# Fitting a nanobody to a phage tail tube protein

How does a binder cover greasy side chains without stranding the charges beside them? This site on a bacterial phage tail tube protein mixes valine, methionine and phenylalanine with acidic loops, and polar groups that lose their water need new partners.

The structures here are computed, and every change in binding is predicted rather than measured.

Target: MTMYIGRAKITFDGTELDSAPGAKITLGGVKRTPVTTMYKVGYSESLVPATIECEIAVSDATPLETIRQIAGATVVFRTDIGKSWMVANAFVEDPLAITAKEGGKMTVKLTGDPAEAV

Starting nanobody: QGQLVESGGGLVQPGGSLRLSCADAGDTFSRNQFAWYRQAPGKERELVARIDTRDYAVYADFVKGRFTISRDNAKSTLYLQMNSLKPEDTAMYYCARSVRLSRYESKAYWGQGTRVTVSA

Predicted structure:
Amino acid sequence: MTMYIGRAKITFDGTELDSAPGAKITLGGVKRTPVTTMYKVGYSESLVPATIECEIAVSDATPLETIRQIAGATVVFRTDIGKSWMVANAFVEDPLAITAKEGGKMTVKLTGDPAEAV
Amino acid sequence: QGQLVESGGGLVQPGGSLRLSCADAGDTFSRNQFAWYRQAPGKERELVARIDTRDYAVYADFVKGRFTISRDNAKSTLYLQMNSLKPEDTAMYYCARSVRLSRYESKAYWGQGTRVTVSA
Repeated sequence: MTMYIGRAKITFDGTELDSAPGAKITLGGVKRTPVTTMYKVGYSESLVPATIECEIAVSDATPLETIRQIAGATVVFRTDIGKSWMVANAFVEDPLAITAKEGGKMTVKLTGDPAEAV
Repeated sequence: QGQLVESGGGLVQPGGSLRLSCADAGDTFSRNQFAWYRQAPGKERELVARIDTRDYAVYADFVKGRFTISRDNAKSTLYLQMNSLKPEDTAMYYCARSVRLSRYESKAYWGQGTRVTVSA
């Protein structure tokens, strides 16, 4: 039986974030950029960071100040199919913005070292 | 700047145990994050375990509860307790220190490695 991804859980330093469906991880690592000539295609290499993007449901239990201060954290992105990645030395890229309304959410973007399978 | 020196490797039978140590002769040990990586011949280096400054540990899936990363800040030493060893655990094991340079930048330092061989 083949299982397909449906949901992911995100933890930072062991603390699970209450993320909405649709969290995204970009694994990072080596990026190869095509270099074309008249007769051949080659490539150059560069290293790019990993990112994790998610929306967090904000409640009275949400550790907002801890999330706001994330720098150098260990973040784990766990899928419901058993595949997981760790992003080391992660930090919150943009200042947090919270909308004060019913069902309001906060977008969080974490950036760190290229992801490693765990 | 201190060097990272691994020890505790050796030859062990399947099912056996080893405790790897990594002595850090350098800067403030407790302010750094540490990891163990391994590399078998012809394969890429892979993460085994990582421990952060708050002692939160993350393990690769293949560990399946068999290994434990820990550290002793008083002795400036990182450990990897390896139990239920299997032949596929045969590799060179490296410790790595991640030093925070700023909020947005860190640098990794590597030891020379210690060899672990698991064979019947």

Numbering is sequential along each chain, not an antibody scheme. Each step modifies the template, the best design so far, in its binding loops, CDR1 to CDR3.

## Step 1: CDR3

With R103K and Y104F, would the binder hold the target more firmly?

Prediction: No, about as firmly as before. Neither original residue has a steady contact. Lys103 meets target Phe91 and forms a salt bridge with Glu93, while Phe104 rests on target Pro49. These contacts bring no clear gain, so the template stays.

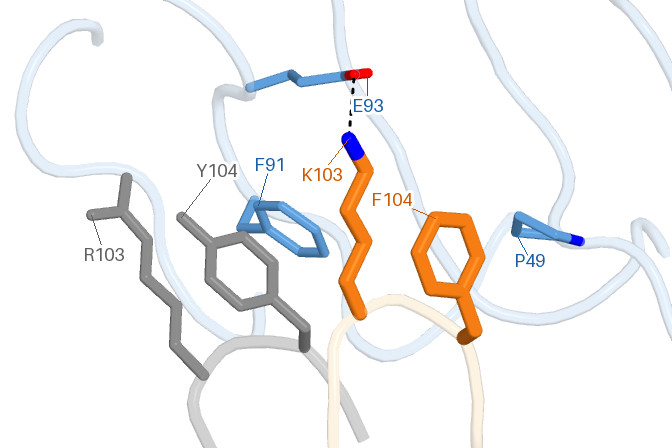
R103K and Y104F, with old side chains gray, new ones orange, and target Pro49, Phe91 and Glu93 blue. Only one of the repeated predictions is pictured each time, with dashes for its possible hydrogen bonds; a bond that most other predictions lack is treated as absent in the text.

## Step 2: CDR2 and CDR3

Is R50L with Y104W an upgrade or a downgrade?

Prediction: Neither, and the template stays. Leu50 keeps arginine's contact with target Met86 but loses Ala88, while Trp104 reaches target Glu93. A positive charge at binder position 50 seems dispensable.

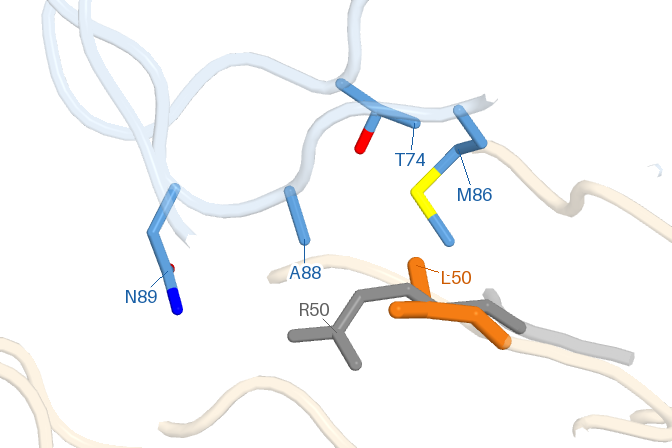
R50L beside target Met86 and Ala88.

## Step 3: CDR2 and CDR3

Is it true that Y56R, R100Q, R103F and Y104W weaken binding?

Prediction: Yes, greatly, and no reliable pose emerges. Binder Tyr56 lies against target Asp13, Gly14 and Thr74, while the other three touch little, making the lost ring the likeliest cause.

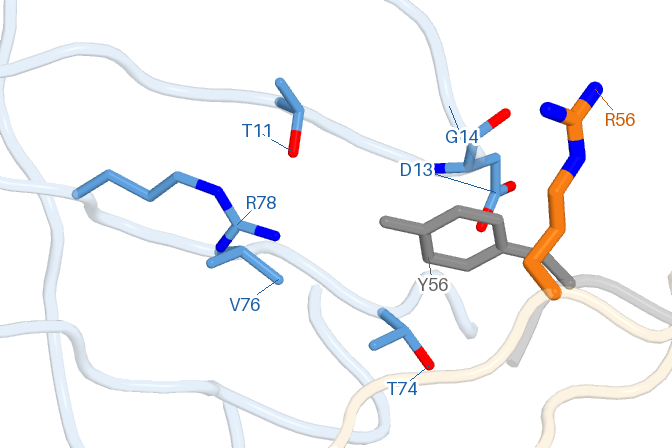
Y56R beside target Asp13, Gly14 and Thr74.

## Step 4: CDR3

Would S98K and R100G tighten the hold?

Prediction: No, they loosen it. Both original residues only graze target Asn89, and the variant's placement is uncertain, so contacts do not explain the loss.

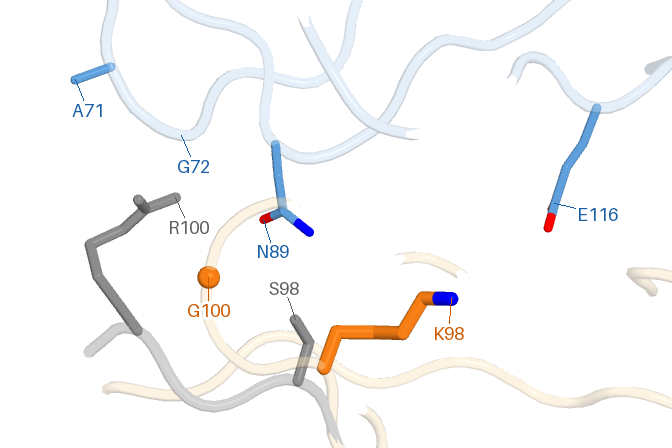
S98K and R100G near target Asn89.

## Step 5: CDR2

Does V58M with Y59M help or hurt binding?

Prediction: It hurts, leaving the pose unsettled. Binder Val58 nestles against target Val76, Met86 and Val118, the last of which binder Tyr59 brushes. Flexible methionine may fit this hydrophobic patch less well.

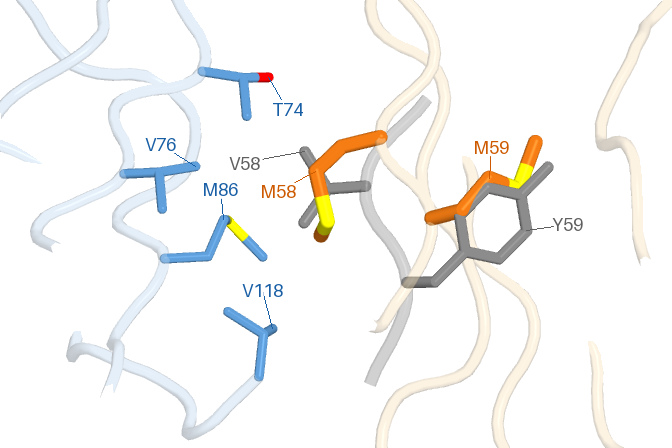
V58M and Y59M near target Val76, Met86 and Val118.

## Step 6: CDR2 and CDR3

Does the R50T, V58G, S98T and S106H variant bind more poorly?

Prediction: Yes, far more poorly, with no dependable pose. Binder Ser98 and Ser106 only skim the target, so shrinking Arg50 and Val58, which both cover target Met86, probably matters more.

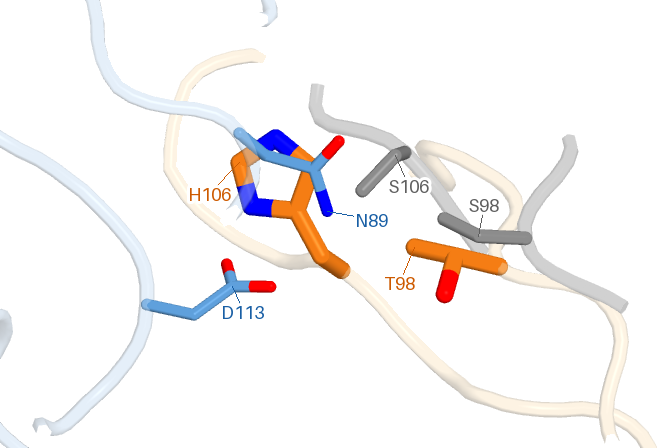
S106H and S98T near target Asn89 and Asp113.

## Step 7: CDR2 and CDR3

Would R54W, Y56K and Y104M give a firmer grip?

Prediction: No, a much weaker one, without a clear pose. The binder gives up both Arg54's salt bridge to target Asp13 and the Tyr56 ring beside it. Either loss could be responsible.

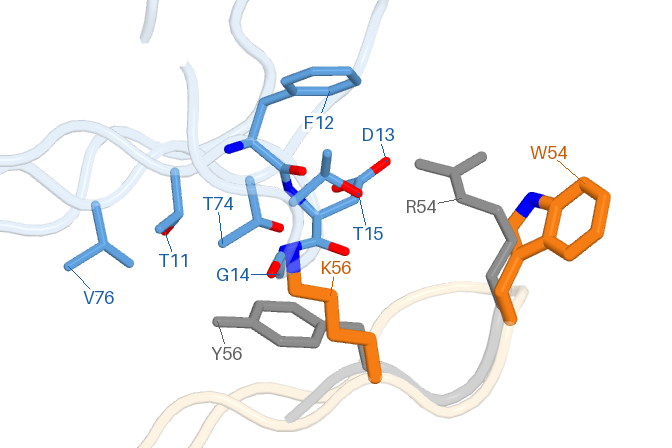
R54W and Y56K near target Asp13 and Gly14.

## Step 8: CDR2 and CDR3

Is R50G with S98W a gain or a loss?

Prediction: A large loss, with no trustworthy placement. Glycine cannot cover target Met86 as arginine or leucine does, which may explain it, though tryptophan could also crowd target Asn89.

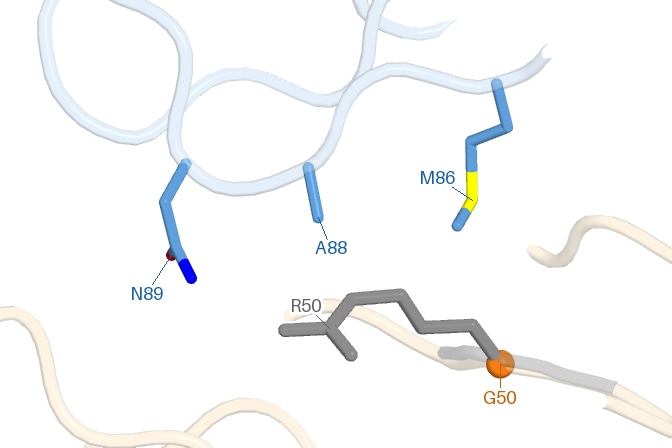
R50G beside target Met86 and Ala88.

## Step 9: CDR2 and CDR3

Is binding poorer with R54V and S98Q?

Prediction: Yes, much poorer, and the pose is unresolved. Binder Ser98 hardly meets the target, so suspicion falls on valine, which cannot replace Arg54's charge pairing with target Asp13.

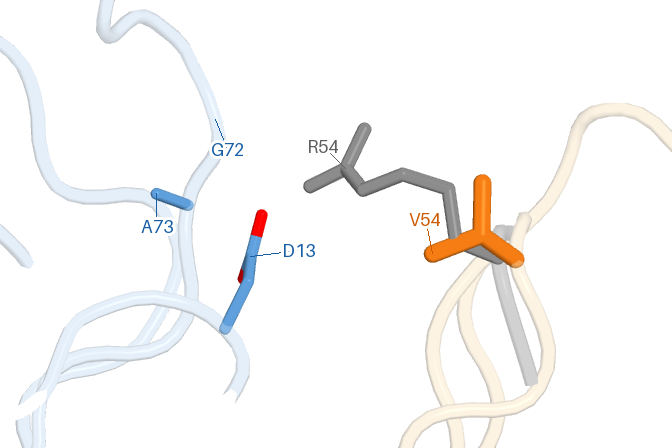
R54V beside target Asp13.

## Step 10: CDR2 and CDR3

With R50K, D52S, Y59R and S98T, would the binder hold on better?

Prediction: No, less well. Serine removes binder Asp52's negative charge from beside target Asp13, which ought to help, but the other replacements may outweigh that. Without a reliable pose, the cause stays open.

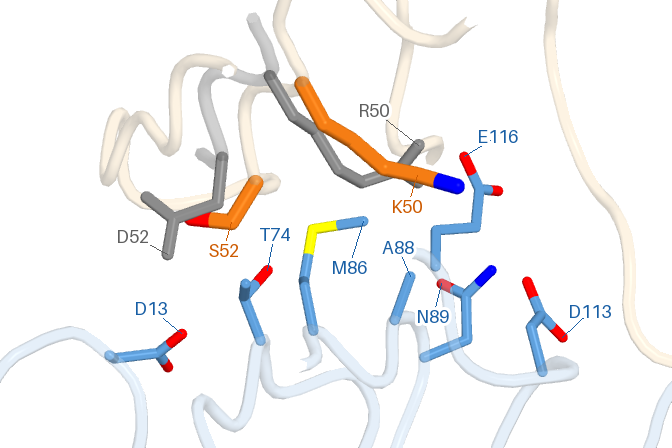
R50K and D52S near target Asp13 and Met86.

## Step 11: CDR2

Are D52Y, Y56F and Y59S an upgrade or a downgrade?

Prediction: A large downgrade, with no settled pose. Tyrosine may be too bulky for binder position 52, near target Asp13, or Tyr56's missing hydroxyl may matter.

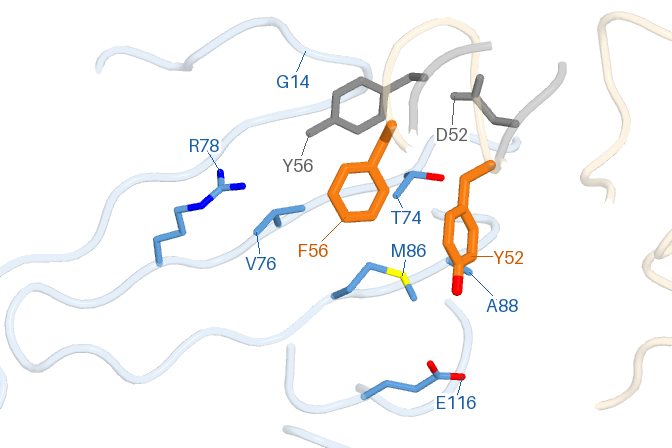
Y56F and D52Y near target Gly14 and Thr74.

## Step 12: CDR2

Is it true that Y56L and V58Q weaken binding?

Prediction: Yes, sharply, and the placement is uncertain. Leucine lacks the flat face that Tyr56 lays on target Gly14, and glutamine brings a polar amide to valine's hydrophobic patch. Both plausibly contribute.

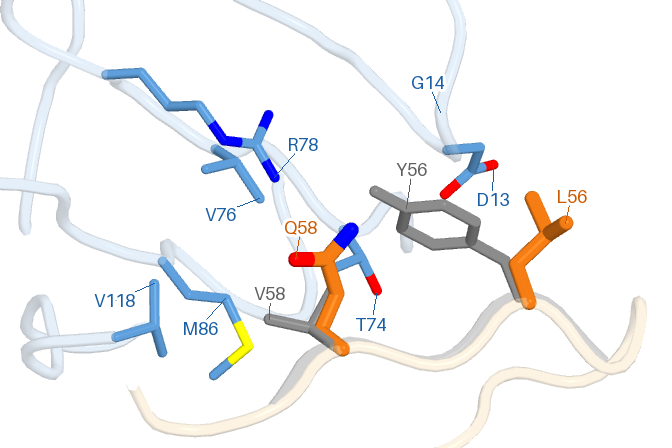
V58Q and Y56L near target Gly14, Val76 and Met86.

## Step 13: CDR2

Would R54Y and Y59L strengthen the hold?

Prediction: No, they weaken it greatly, leaving no convincing pose. Binder Tyr59 makes only glancing contact, so the lost salt bridge from Arg54 to target Asp13 is again the likelier cause.

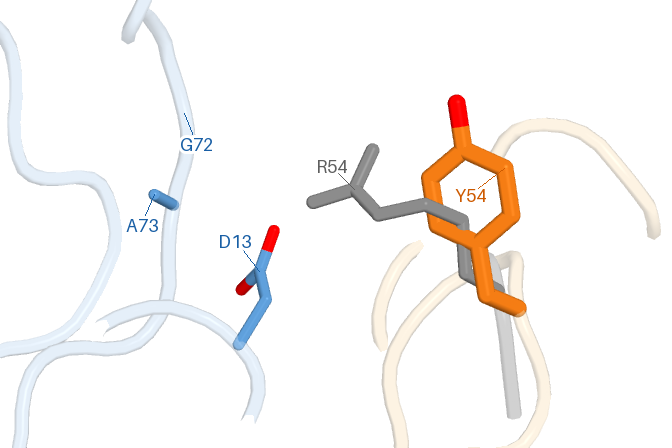
R54Y beside target Asp13.

## Step 14: CDR2 and CDR3

Does D52N with E105L help or hurt?

Prediction: It helps greatly, and this becomes the template. Where binder Asp52 faces a like charge, Asn52 hydrogen-bonds to target Asp13 and Thr74. Binder Arg54 also gains a bond to the backbone of target Ala71.

Neither residue at binder position 105 has a steady contact here. The gain therefore probably comes from asparagine, which keeps aspartate's shape while trading repulsion for a hydrogen-bond donor.

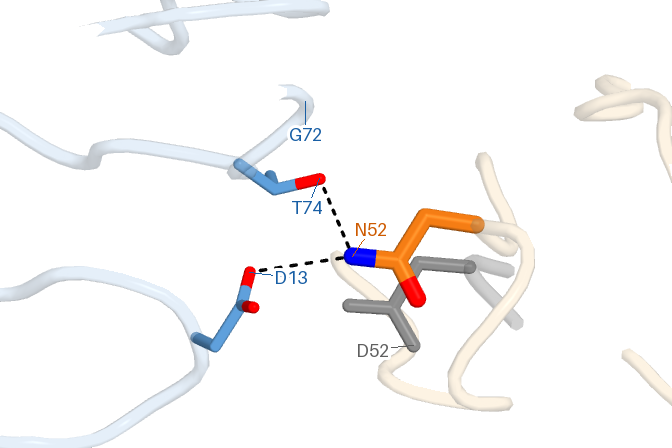
D52N beside target Asp13 and Thr74.

## Step 15: CDR1 and CDR3

Does the R31L, Q33S, L101R and K107H variant bind more poorly?

Prediction: Yes, far more poorly, with no clear pose. Of the four original residues, only Gln33 has steady contacts, hydrogen bonds to target Asn89 and the Gly72 backbone. Serine may be too short to keep them, with nothing here to compensate.

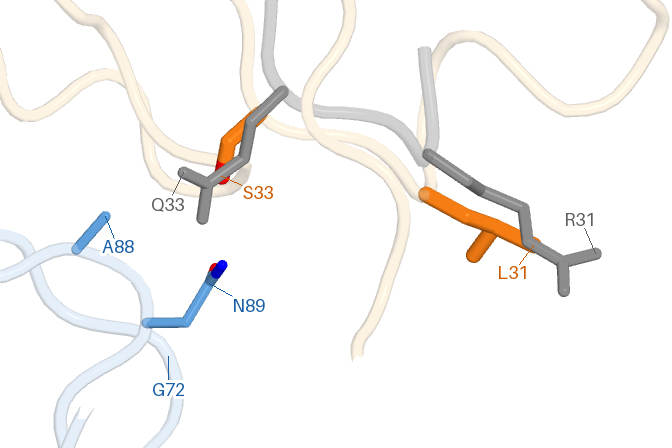
Q33S and R31L near target Gly72 and Asn89.

## Step 16: CDR2 and CDR3

Would R54E, Y56L and R100E give a firmer grip?

Prediction: No, a far weaker one, without a dependable pose. Glu54 probably repels target Asp13, its former salt-bridge partner. The binder also gives up Tyr56's ring and Arg100, which bonds to the backbone of target Asn89.

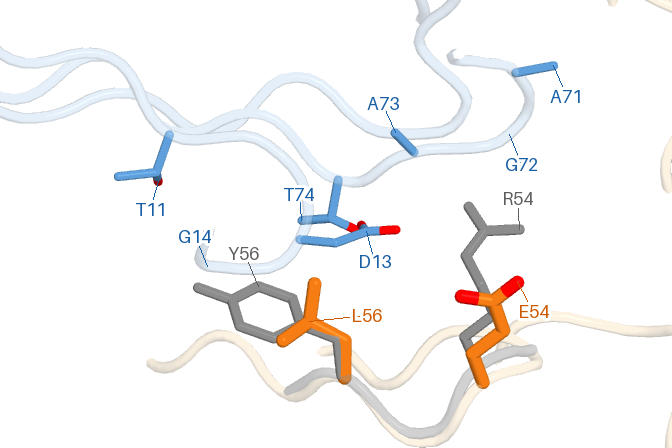
R54E and Y56L near target Asp13 and Gly14.

## Step 17: CDR1 and CDR2

Are Q33D, D55G and V58W an upgrade or a downgrade?

Prediction: An upgrade, and all three enter the template. Trp58 keeps valine's contacts with target Met86 and Val118 but drops Thr74 and Val76. Binder Asp33 loses glutamine's hydrogen bonds, and position 55 still has no steady partner.

Elsewhere, binder Leu47 reaches target Met86, and binder Asp61 and Arg100 form salt bridges with target Arg78 and Asp113, respectively. Binder Arg50 lets go of target Ala88, and Arg54 of target Gly72. The broad ring and new charge pairs may outweigh these losses.

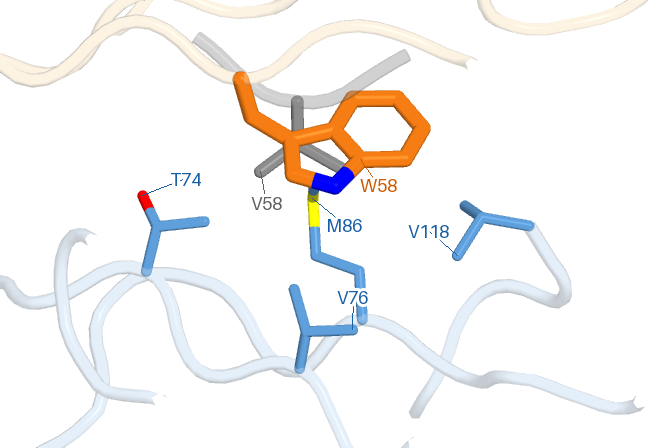
V58W beside target Met86 and Val118.

## Step 18: CDR2 and CDR3

Is binding poorer with N52D, W58V and R103K?

Prediction: Yes, much poorer. Asp52 trades hydrogen bonds for a like charge beside target Asp13. Val58 regains target Thr74 and Val76 but leaves Val118, and binder Asp61 loses its salt bridge. Position 103 touches target Phe91 either way, so the two reversions probably do the damage, despite new bonds to the target's backbone.

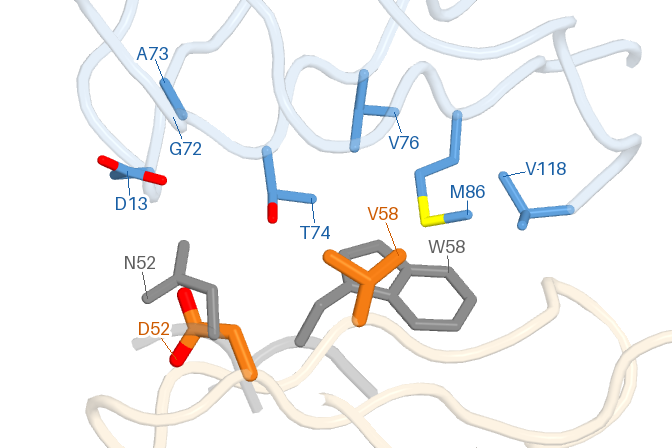
W58V and N52D near target Asp13, Met86 and Val118.

## Step 19: CDR3

With S98F, L101R, L105S and K107H, would the binder hold more firmly?

Prediction: Yes, and all four are kept. In the template, Leu105 now rests on the target's Leu47; Ser105 instead makes a backbone hydrogen bond to target Asp113. The other new residues have no steady contacts, and binder Arg103 leaves target Phe91, so contacts only partly explain the gain.

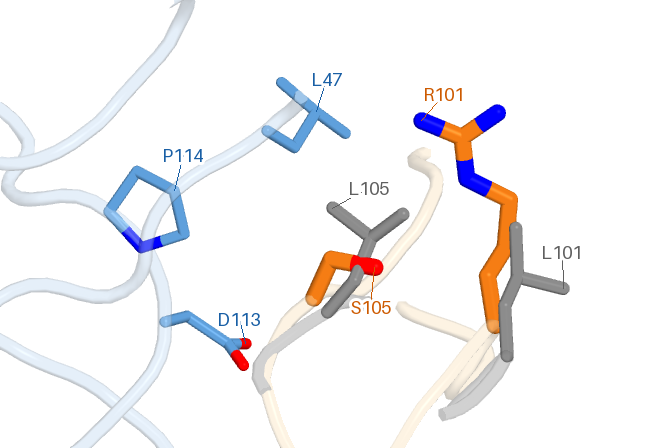
L105S and L101R with target Leu47, Asp113 and Pro114.

## What this target wants

The best design combines steps 14, 17 and 19. It is predicted to bind far better than the start, with a confidently modelled interface.

Final nanobody: QGQLVESGGGLVQPGGSLRLSCADAGDTFSRNDFAWYRQAPGKERELVARINTRGYAWYADFVKGRFTISRDNAKSTLYLQMNSLKPEDTAMYYCARFVRRSRYSSHAYWGQGTRVTVSA

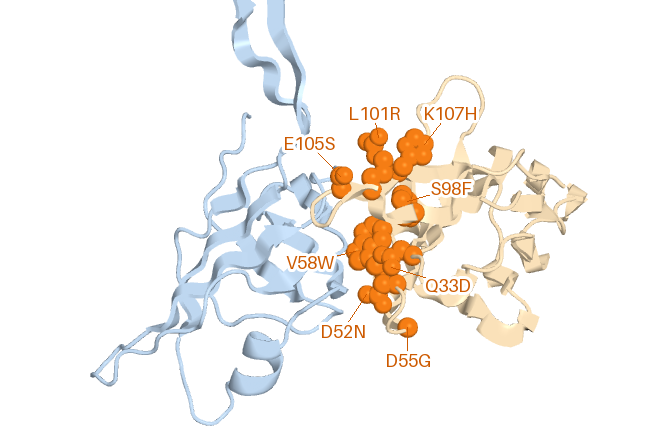
The final complex, with the target pale blue, the binder pale orange and changed side chains as orange spheres.

Because replacements always come in groups, individual preferences are inferences. Around target Asp13, the predictions favor a CDR2 trio: a neutral hydrogen-bond donor at 52 (Asn), a positive charge at 54 (Arg) and a flat ring at 56 (Tyr). Over target Val76, Met86 and Val118, they favor a broad hydrophobic side chain at binder position 58 (Trp), with binder Leu47 and Arg50 also covering Met86.

The framework adds polar anchors, pairing Tyr37 with target Glu116 and Asp61 with target Arg78. In CDR3, Tyr104 covers target Pro49, Phe91 and Thr111, while Arg100, Ser105 and Ser106 engage the target's Asn89 and Asp113 loops.

The predictions disfavor an acid at binder position 52 or 54, replacing Arg54 or Tyr56, cutting position 50 or 58 down to glycine, and putting a polar amide at 58.